A binder for this site on Mediator of RNA polymerase II transcription subunit 18, from Agaricomycetes, had to reconcile two kinds of chemistry. The target's strands offered backbone groups for hydrogen bonding, while its neighbouring helices presented nonpolar side chains interspersed with polar and charged ones.

Target sequence: MHAREIVFEPFDAQHQRDSGTEPVLLRARKELLEPDAKWLLYSYLKPESVRVHPEATVRPWATCQVVGEALELASVLGYVRRSQIYKKGYVFRRGNLVIQMFQQEHVDPKTGKAIPAHVDTLWEVEVKTAAPVRNTQETPLSQSLDAVLAVQLLMKGLLDLRRQDV

Starting minibinder, 76 residues: MSLSVGRAPENEEDRLRFHYIDDDGRRVLFDPAGELEDGQSREQVLRTIDAIFDLHIELRDGQLLIRVTKTPRPPR

Backbone model:
Amino acid sequence: MHAREIVFEPFDAQHQRDSGTEPVLLRARKELLEPDAKWLLYSYLKPESVRVHPEATVRPWATCQVVGEALELASVLGYVRRSQIYKKGYVFRRGNLVIQMFQQEHVDPKTGKAIPAHVDTLWEVEVKTAAPVRNTQETPLSQSLDAVLAVQLLMKGLLDLRRQDV
Amino acid sequence: MSLSVGRAPENEEDRLRFHYIDDDGRRVLFDPAGELEDGQSREQVLRTIDAIFDLHIELRDGQLLIRVTKTPRPPR
Repeated sequence: MHAREIVFEPFDAQHQRDSGTEPVLLRARKELLEPDAKWLLYSYLKPESVRVHPEATVRPWATCQVVGEALELASVLGYVRRSQIYKKGYVFRRGNLVIQMFQQEHVDPKTGKAIPAHVDTLWEVEVKTAAPVRNTQETPLSQSLDAVLAVQLLMKGLLDLRRQDV
Repeated sequence: MSLSVGRAPENEEDRLRFHYIDDDGRRVLFDPAGELEDGQSREQVLRTIDAIFDLHIELRDGQLLIRVTKTPRPPR
């Protein structure tokens, strides 16, 4: 995995914050190891209460795949770039889950390219559903929740996987 | 190190929120895959985007695909 990630905020984000509303961010991600990879535009929305799901974050995940000029599309449609990072590491798949293990890479302001992470840079691990899941009688949400918790149990003693709302 | 479940959108509040400012200074919400709140607003948004990009929008199994190119427009 070598992914480029850009975070956008609405053009009026400060006005929303001044009105007591936390703006919903738009994120763009592209896998750089695949030349024909599509951009993924997405937002995470307000997570469900810790009291309802203390064990893992459950949140709406809205997605849109874009071929071509995704960053310009986001800009025309009311977003401004807030930050950019690169992520380099590994992707593992287990059923409907993806497990990502990576270091963040900062952007060289002179070249716009990733600066390789230092060997001591923190490794991050994310266990998540590979795509947005529907909550239906045939595939209840608890099925996905049980799947992520099974990974937590499998990694017990090696990784401290837990709910972290970012 | 995190655990999460991404739930598919179930209502209008869960959808992507694209915006532009119309001629009156009003913020207009745009969802490329959904029905616009106002049919006149949809044509206005599509004309604005079409002036900049060629868009093709698909919805497959609840996932959006947008193809965006920059193409010089021929004179009309």

The binder's first strand paired with target segments T57–W61 and V125–V133, and its sixth strand paired with target Q65 and V67. Its central strands lay against the target helix spanning E72–L77. All structures and binding changes described here were computational predictions, not experimental observations. Each mutant was made from, and compared with, the best design so far, termed the incumbent.

## Mutant 1: L64S, V68P, K70Y

In the binder's sixth strand, L64 and V68 made backbone hydrogen bonds to target Q65 and V67, and K70 formed a salt bridge with target E72. Given these mutations, the mutant was expected to fall short of the incumbent in binding. No reliable pose emerged. Proline may have distorted the strand, but its effect could not be separated from the others.

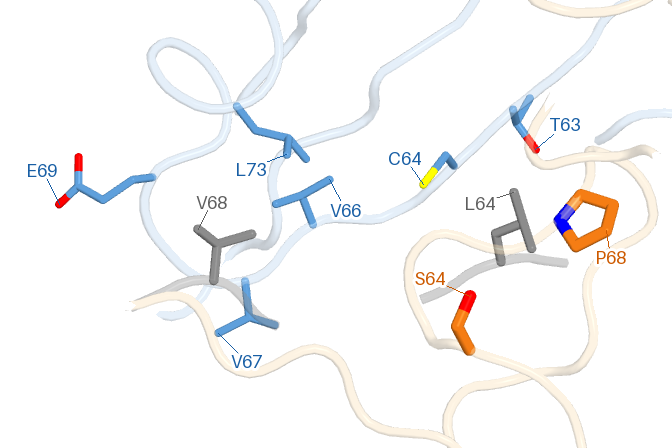
V68P and L64S overlaid on the earlier pose near target C64, V67 and L73, with old side chains gray, new ones orange and target residues blue. Throughout, dashed lines are the polar contacts of just the one model drawn; the description keeps to bonds found in a majority of the models.

## Mutant 2: E10M, F30Q, L64V

Binder E10 grazed target N135, binder F30 had no stable partner, and binder L64 lay against target C64. The mutant was predicted to bind far more loosely. It could not be placed with confidence, so no contacts were available to explain the loss.

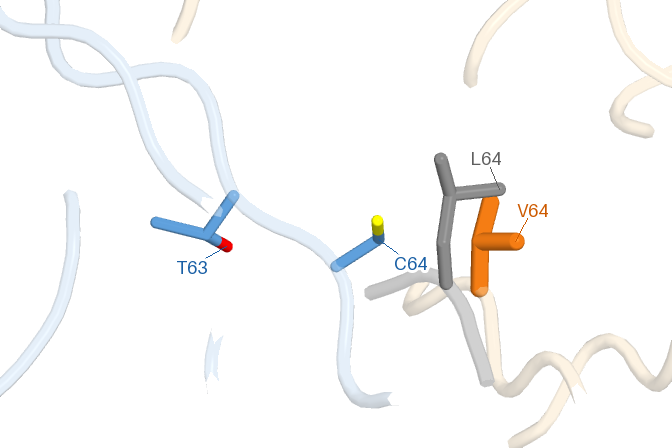
L64V beside target T63 and C64.

## Mutant 3: R17L, F18Y, V68A

The backbone of binder R17 bonded to target Y79, binder F18 contacted target L26, L41, L77 and Y79, and binder V68 met target V67 and L73. Of the two designs, the incumbent was the better predicted binder. The mutant's pose was uncertain. A hydroxyl at binder position 18 may have suited the largely nonpolar patch poorly, although this mutation was not tested alone.

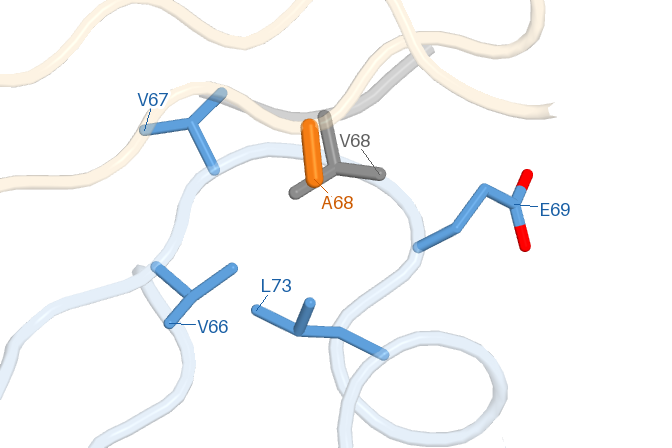
V68A near target V66, V67, E69 and L73.

## Mutant 4: L65I, R67Y, V68R

Binder L65 rested on target K38 and Q65, while binder R67 and V68 both engaged target V67. Relative to the incumbent, these mutations greatly strengthened the modelled association, and all were carried forward. Binder I65 contacted target V67, binder Y67 brushed target E69, and binder R68 formed a salt bridge with target E72. Binder F18, Y20 and L55 gained contacts with the target helix, although binder I66 lost some strand pairing. The gain may have reflected this broader repacking.

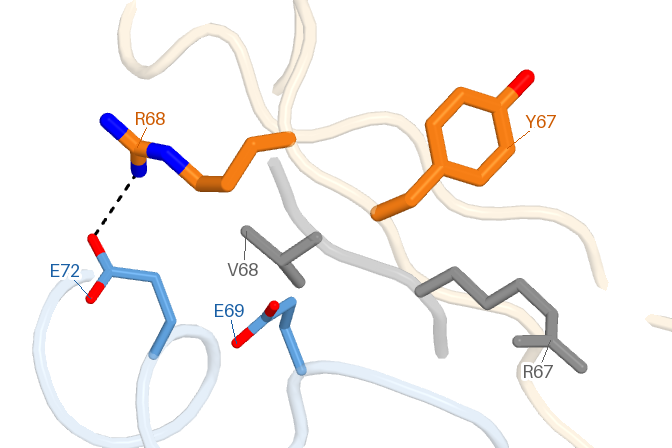
V68R and R67Y near target E69 and E72, with the old binder overlaid on the new pose.

## Mutant 5: I49P

I49, in a binder loop, leaned on target L77. According to the model, I49P likely enhanced binding, and it was retained. Proline made no lasting target contact, but binder F30 now reached target L77 and binder T48 reached target V76, while a few contacts elsewhere lapsed. By restricting the loop, proline may have positioned the adjoining strands more favorably.

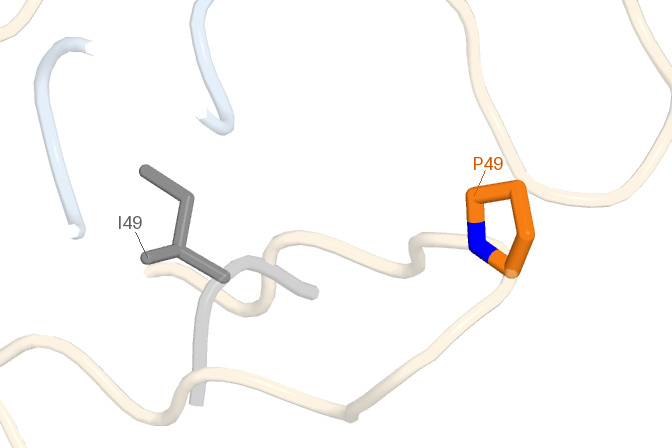
I49P, with the old binder overlaid on the new pose and no target residue close enough to draw.

## Mutant 6: L16E

Binder loop residue L16 sat against target Y42, A62, T63 and C64. The calculation for L16E suggested poorer binding. Glutamate held none of these contacts, and binder F18 lost target L77 while gaining target A62. The cost of stripping water from a carboxylate near this uncharged patch was a plausible cause.

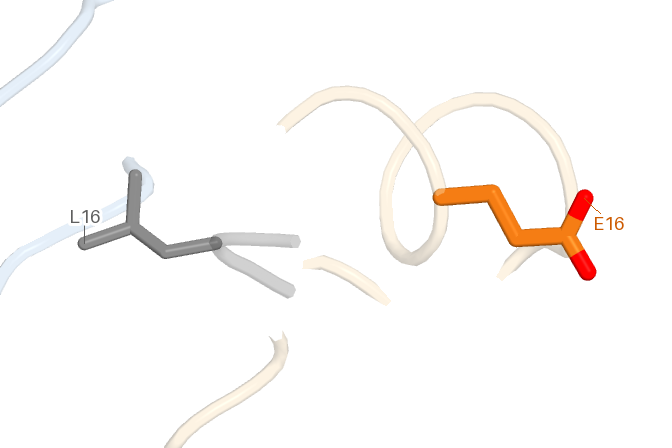
L16E, with the old binder superimposed on the new pose and no target residue within drawing range.

## Mutant 7: S4E, A8Y, T48Y

Binder S4 touched target T57 from the first strand, binder A8 lay on target P132 and R134, and binder T48 met target V76. With these mutations, binding was expected to fall below the incumbent's. Binder E4 added a salt bridge to target R59 and a hydrogen bond to target W61, and the tyrosines hydrogen-bonded to target R134 and the V76 backbone. These gains did not explain the decline, though new polar bonds need not repay the loss of bonds to water.

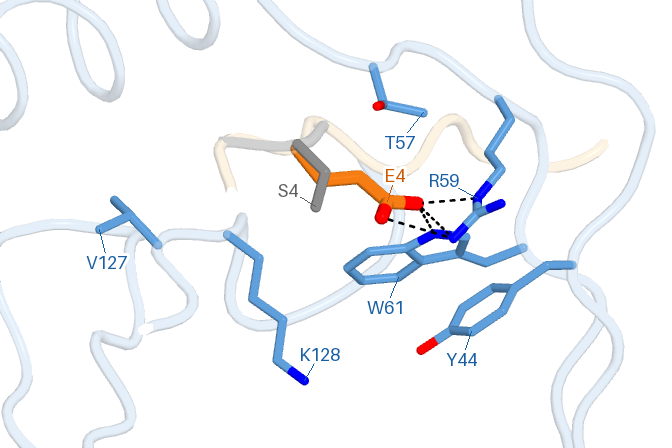
S4E among target T57, R59, W61 and K128.

## Mutant 8: L46I, H56R, R68V

Binder L46 skimmed target L73 and L77, binder H56 had no consistent partner, and binder R68 contacted target E69 and L73 while pairing with the charge of E72. This mutant was predicted to bind more tightly and became the incumbent. Binder I46 settled on target V76, binder R56 remained unengaged, and the restored V68 regained its backbone bond to target V67. Beta-branched residues favor strands, which may have outweighed the lost salt bridge, but no mutation could be credited alone.

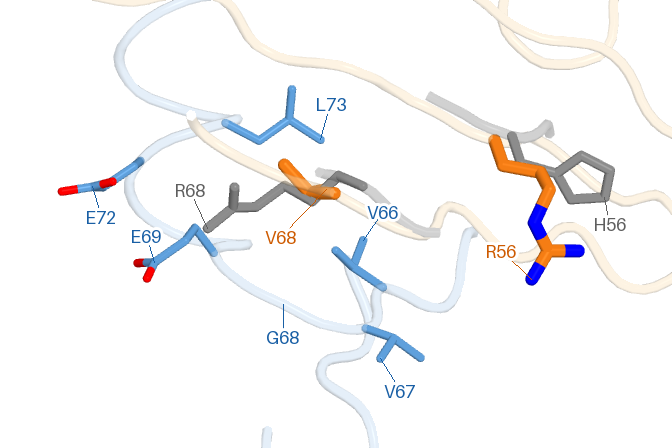
R68V and H56R, shown with target V67, E69, E72 and L73.

## Mutant 9: L3F, L16I, I66K

Binder L3 nestled among target A56, V127, V148, Q152, L161 and R162, while binder L16 and I66 both touched target C64. Between mutant and incumbent, the model favored the incumbent. Binder F3 reached target M155 but lost A56, L161 and R162, and binder M1 lost target L159, L161 and R162. Binder I16 shifted to target L45, whereas binder K66 kept the existing contacts. The larger ring may have displaced the binder's N-terminus.

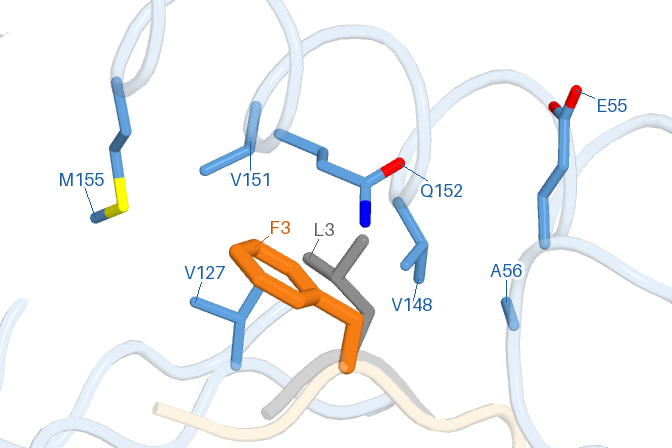
L3F among target V127, V148, Q152 and M155.

## Mutant 10: E10D, L55I, Y67D

Binder E10 lay at the fringe of target N135, while binder L55 and Y67 covered target L73 and V67, respectively. These mutations weakened the computed association relative to the incumbent. Binder D10 had no steady partner, I55 only grazed target L73, and D67 still met target V67. Looser helix packing or a charge beside valine could have contributed.

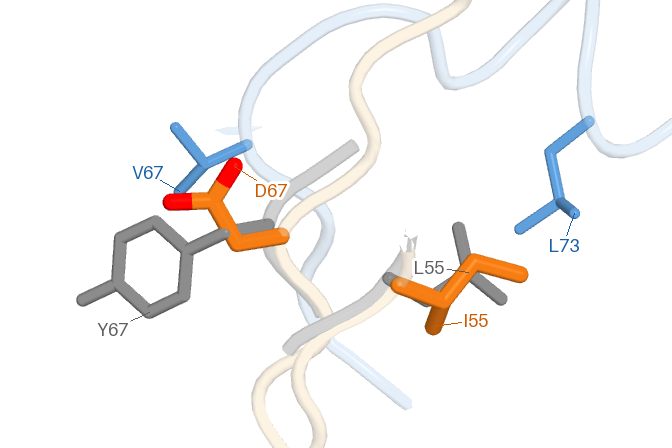
Y67D and L55I with target V67 and L73.

## Mutant 11: D14W

Binder loop residue D14 contacted target L45 and P60. The model indicated that D14W likely had little effect on binding, and the incumbent stood. Tryptophan spread over target V24, S43 and L45, but binder A8 lost its packing against target P132 and R134. Gains and losses may have cancelled.

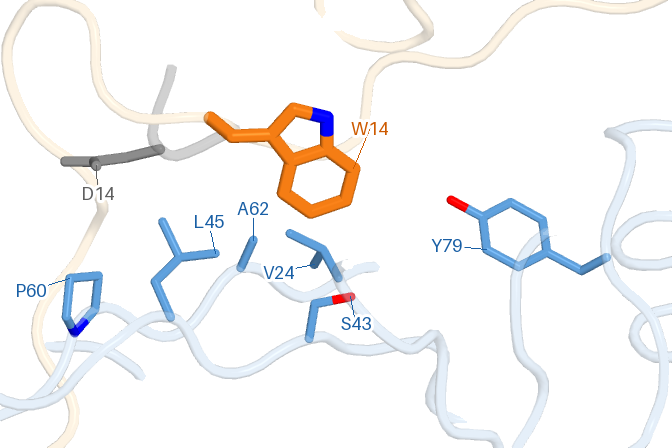
D14W near target V24, S43, L45 and P60.

## Mutant 12: L16S

Binder L16 still occupied the patch formed by target Y42 and A62–C64. Modelling L16S suggested essentially unchanged binding, and it was not adopted. Like glutamate, serine made no stable target contact. Leucine's packing therefore appeared dispensable, and the L16E penalty more probably arose from charge.

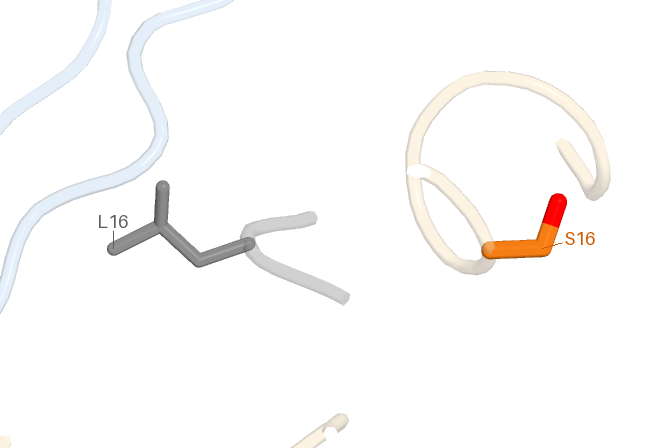
L16S, with the old binder laid over the new pose and no target residue near enough to show.

## Mutant 13: G6T, P9L, I46F

The backbone of binder G6 bonded to target T129 and V133, while binder P9 and I46 touched target A62 and V76, respectively. Given these mutations, the mutant was expected to trail the incumbent in binding. Binder T6 kept those bonds and added target W61 and P132, binder L9 moved to target P60, and binder F46 added target L77. Threonine may have crowded the first strand, but the contacts identified no clear cause.

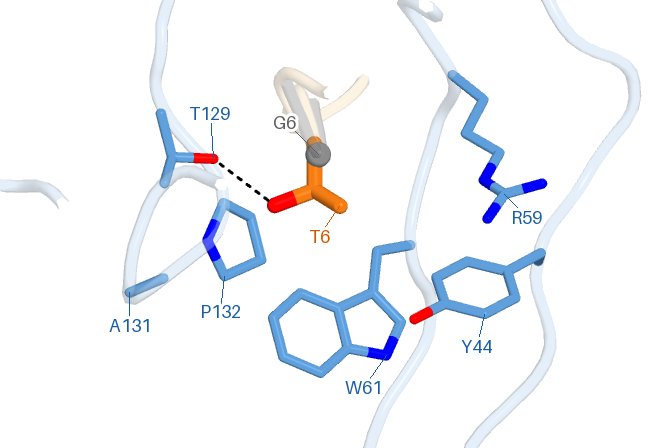
G6T near target W61, T129 and P132.

## Mutant 14: M1F

The side chain of binder M1 lay against target V125, L159 and L161. The mutant was predicted to bind much like the incumbent and was not kept. Phenylalanine preserved these contacts and the backbone bonds to target R162 and Q164, and also reached target E124 and D160. The site apparently accepted either hydrophobic residue.

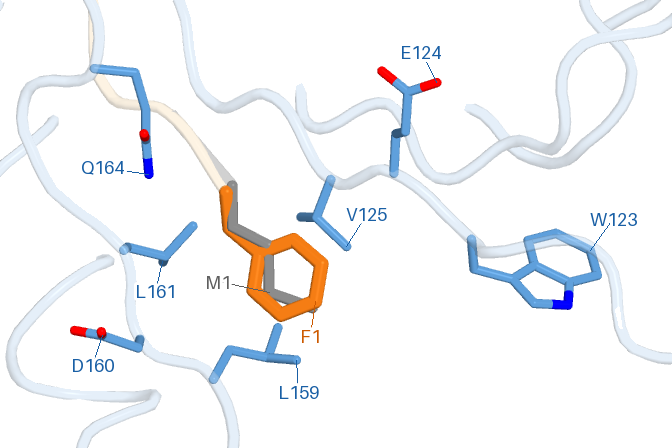
M1F among target V125, L159, D160 and L161.

## Mutant 15: S4H, P9L, F18R

Binder S4 and P9 touched target T57 and A62, respectively, and binder F18 sat among target L26, L77 and Y79. Of the two designs, the stronger computed binder was the incumbent. Binder H4 and L9 both gained target W61, histidine through a hydrogen bond. Binder R18 lost target L26 and bonded to the backbone of target L77 and G78. Placing a charge on this nonpolar patch may have outweighed the added contacts.

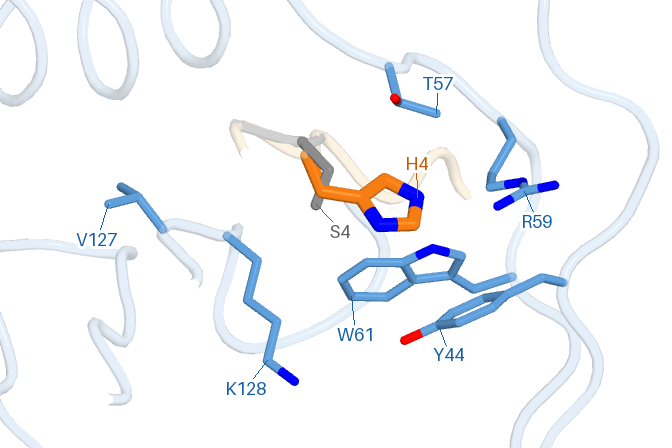
S4H among target Y44, T57, R59, W61 and K128.

## Mutant 16: M1E, L16I, L64M

Binder M1 covered target V125, L159 and L161, and binder L16 and L64 both contacted target C64. Relative to the incumbent, the mutations sharply weakened the predicted association. Binder E1 stayed beside the target leucines but lost the backbone bond to target R162. Binder I16 moved to target L45, and M64 retained its predecessor's contacts. Because phenylalanine had been tolerated at position 1, charge there was a plausible, though not isolated, cause.

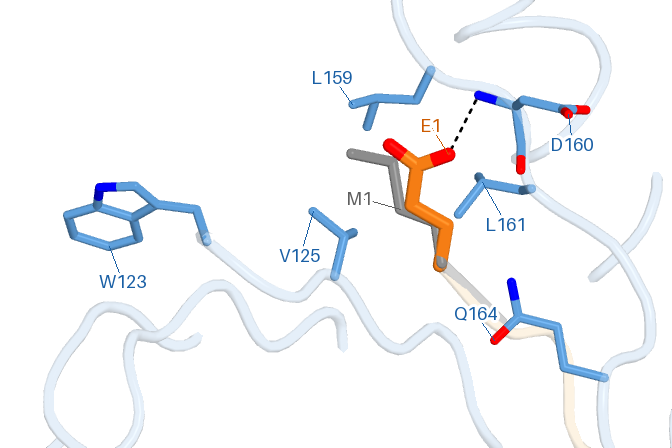
M1E near target V125, L159, D160 and L161.

## Mutant 17: S4D, A8L, L64A

Binder S4 met target T57, binder A8 met target P132 and R134, and binder L64 met target C64. By the model's account, these mutations likely left binding about the same, so the incumbent remained. Binder D4 formed a salt bridge with target R59, and L8 kept alanine's partners. Binder A64 lost target C64 but held its backbone bond to target Q65. The effects were presumably small or offsetting.

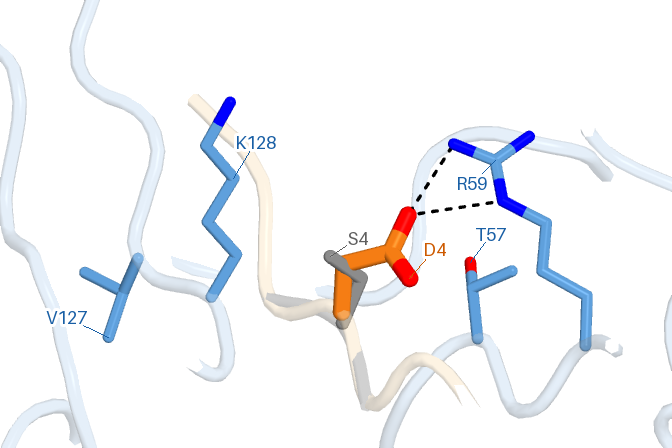
S4D beside target T57, R59, V127 and K128.

## Mutant 18: R7W, L16M, L55K

Binder R7 formed a salt bridge with target E48, binder L16 lay on target Y42 and A62–C64, and binder L55 covered target L73. The calculation pointed to far poorer binding. Binder W7 touched more of the target, including V58 and L141, but forfeited the salt bridge. Binder M16 kept leucine's partners, while K55 scarcely reached target L73. The lost charge pair, the reduced helix packing, or both were probably responsible.

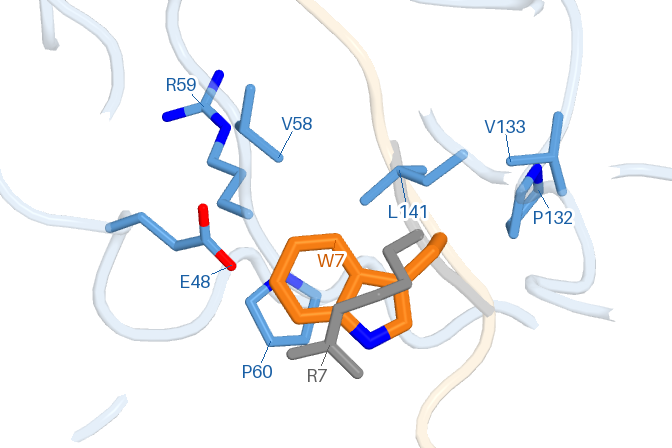
R7W among target E48, V58, P60 and L141.

## Final design and the target's preferences

Mutant 8 was the best design overall and was predicted to bind far better than the start, with a confidently modelled interface. It carried L46I, I49P, H56R, L65I and R67Y, position 68 having returned to valine.

Final sequence: MSLSVGRAPENEEDRLRFHYIDDDGRRVLFDPAGELEDGQSREQVIRTPDAIFDLRIELRDGQLIIYVTKTPRPPR

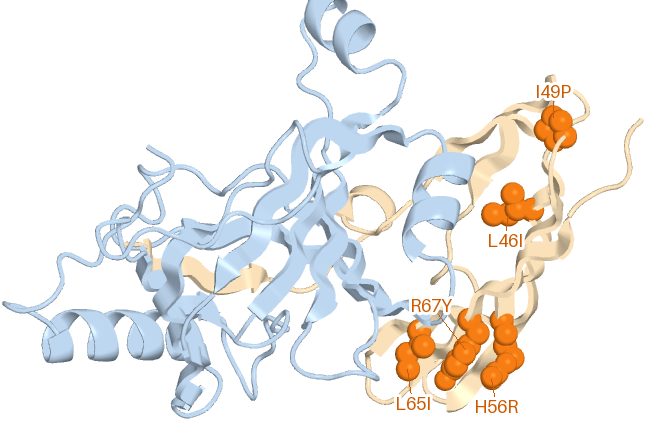
The final complex, with the target pale blue, the binder pale orange and side chains that differ from the start as orange spheres.

The predictions favored a binder that paired two strands with the target backbone. In the first segment, they favored methionine or phenylalanine at binder position 1, leucine at 3, glycine at 6 and arginine at 7, opposite target E48. Binder V5 contacted target L145 and V148 but was never varied. At binder positions 64–68, they favored strand-compatible nonpolar or aromatic residues.

Between these segments, the preferred design covered target L73, V76 and L77 with binder F18, Y20, F30, I46, T48, F53 and L55. Proline at binder position 49 was the only improvement isolated by a single mutation; most other preferences were inferred from combinations. Binder position 14 tolerated tryptophan, and position 16 tolerated serine.

The predictions disfavored glutamate at binder position 16 and, less certainly, charges at 1, 18, 55 and 67, extra bulk at 3 and 6, and proline at 68. Additional contacts were not sufficient for better predicted binding, as none of the mutants that added polar bonds at position 4 surpassed the incumbent.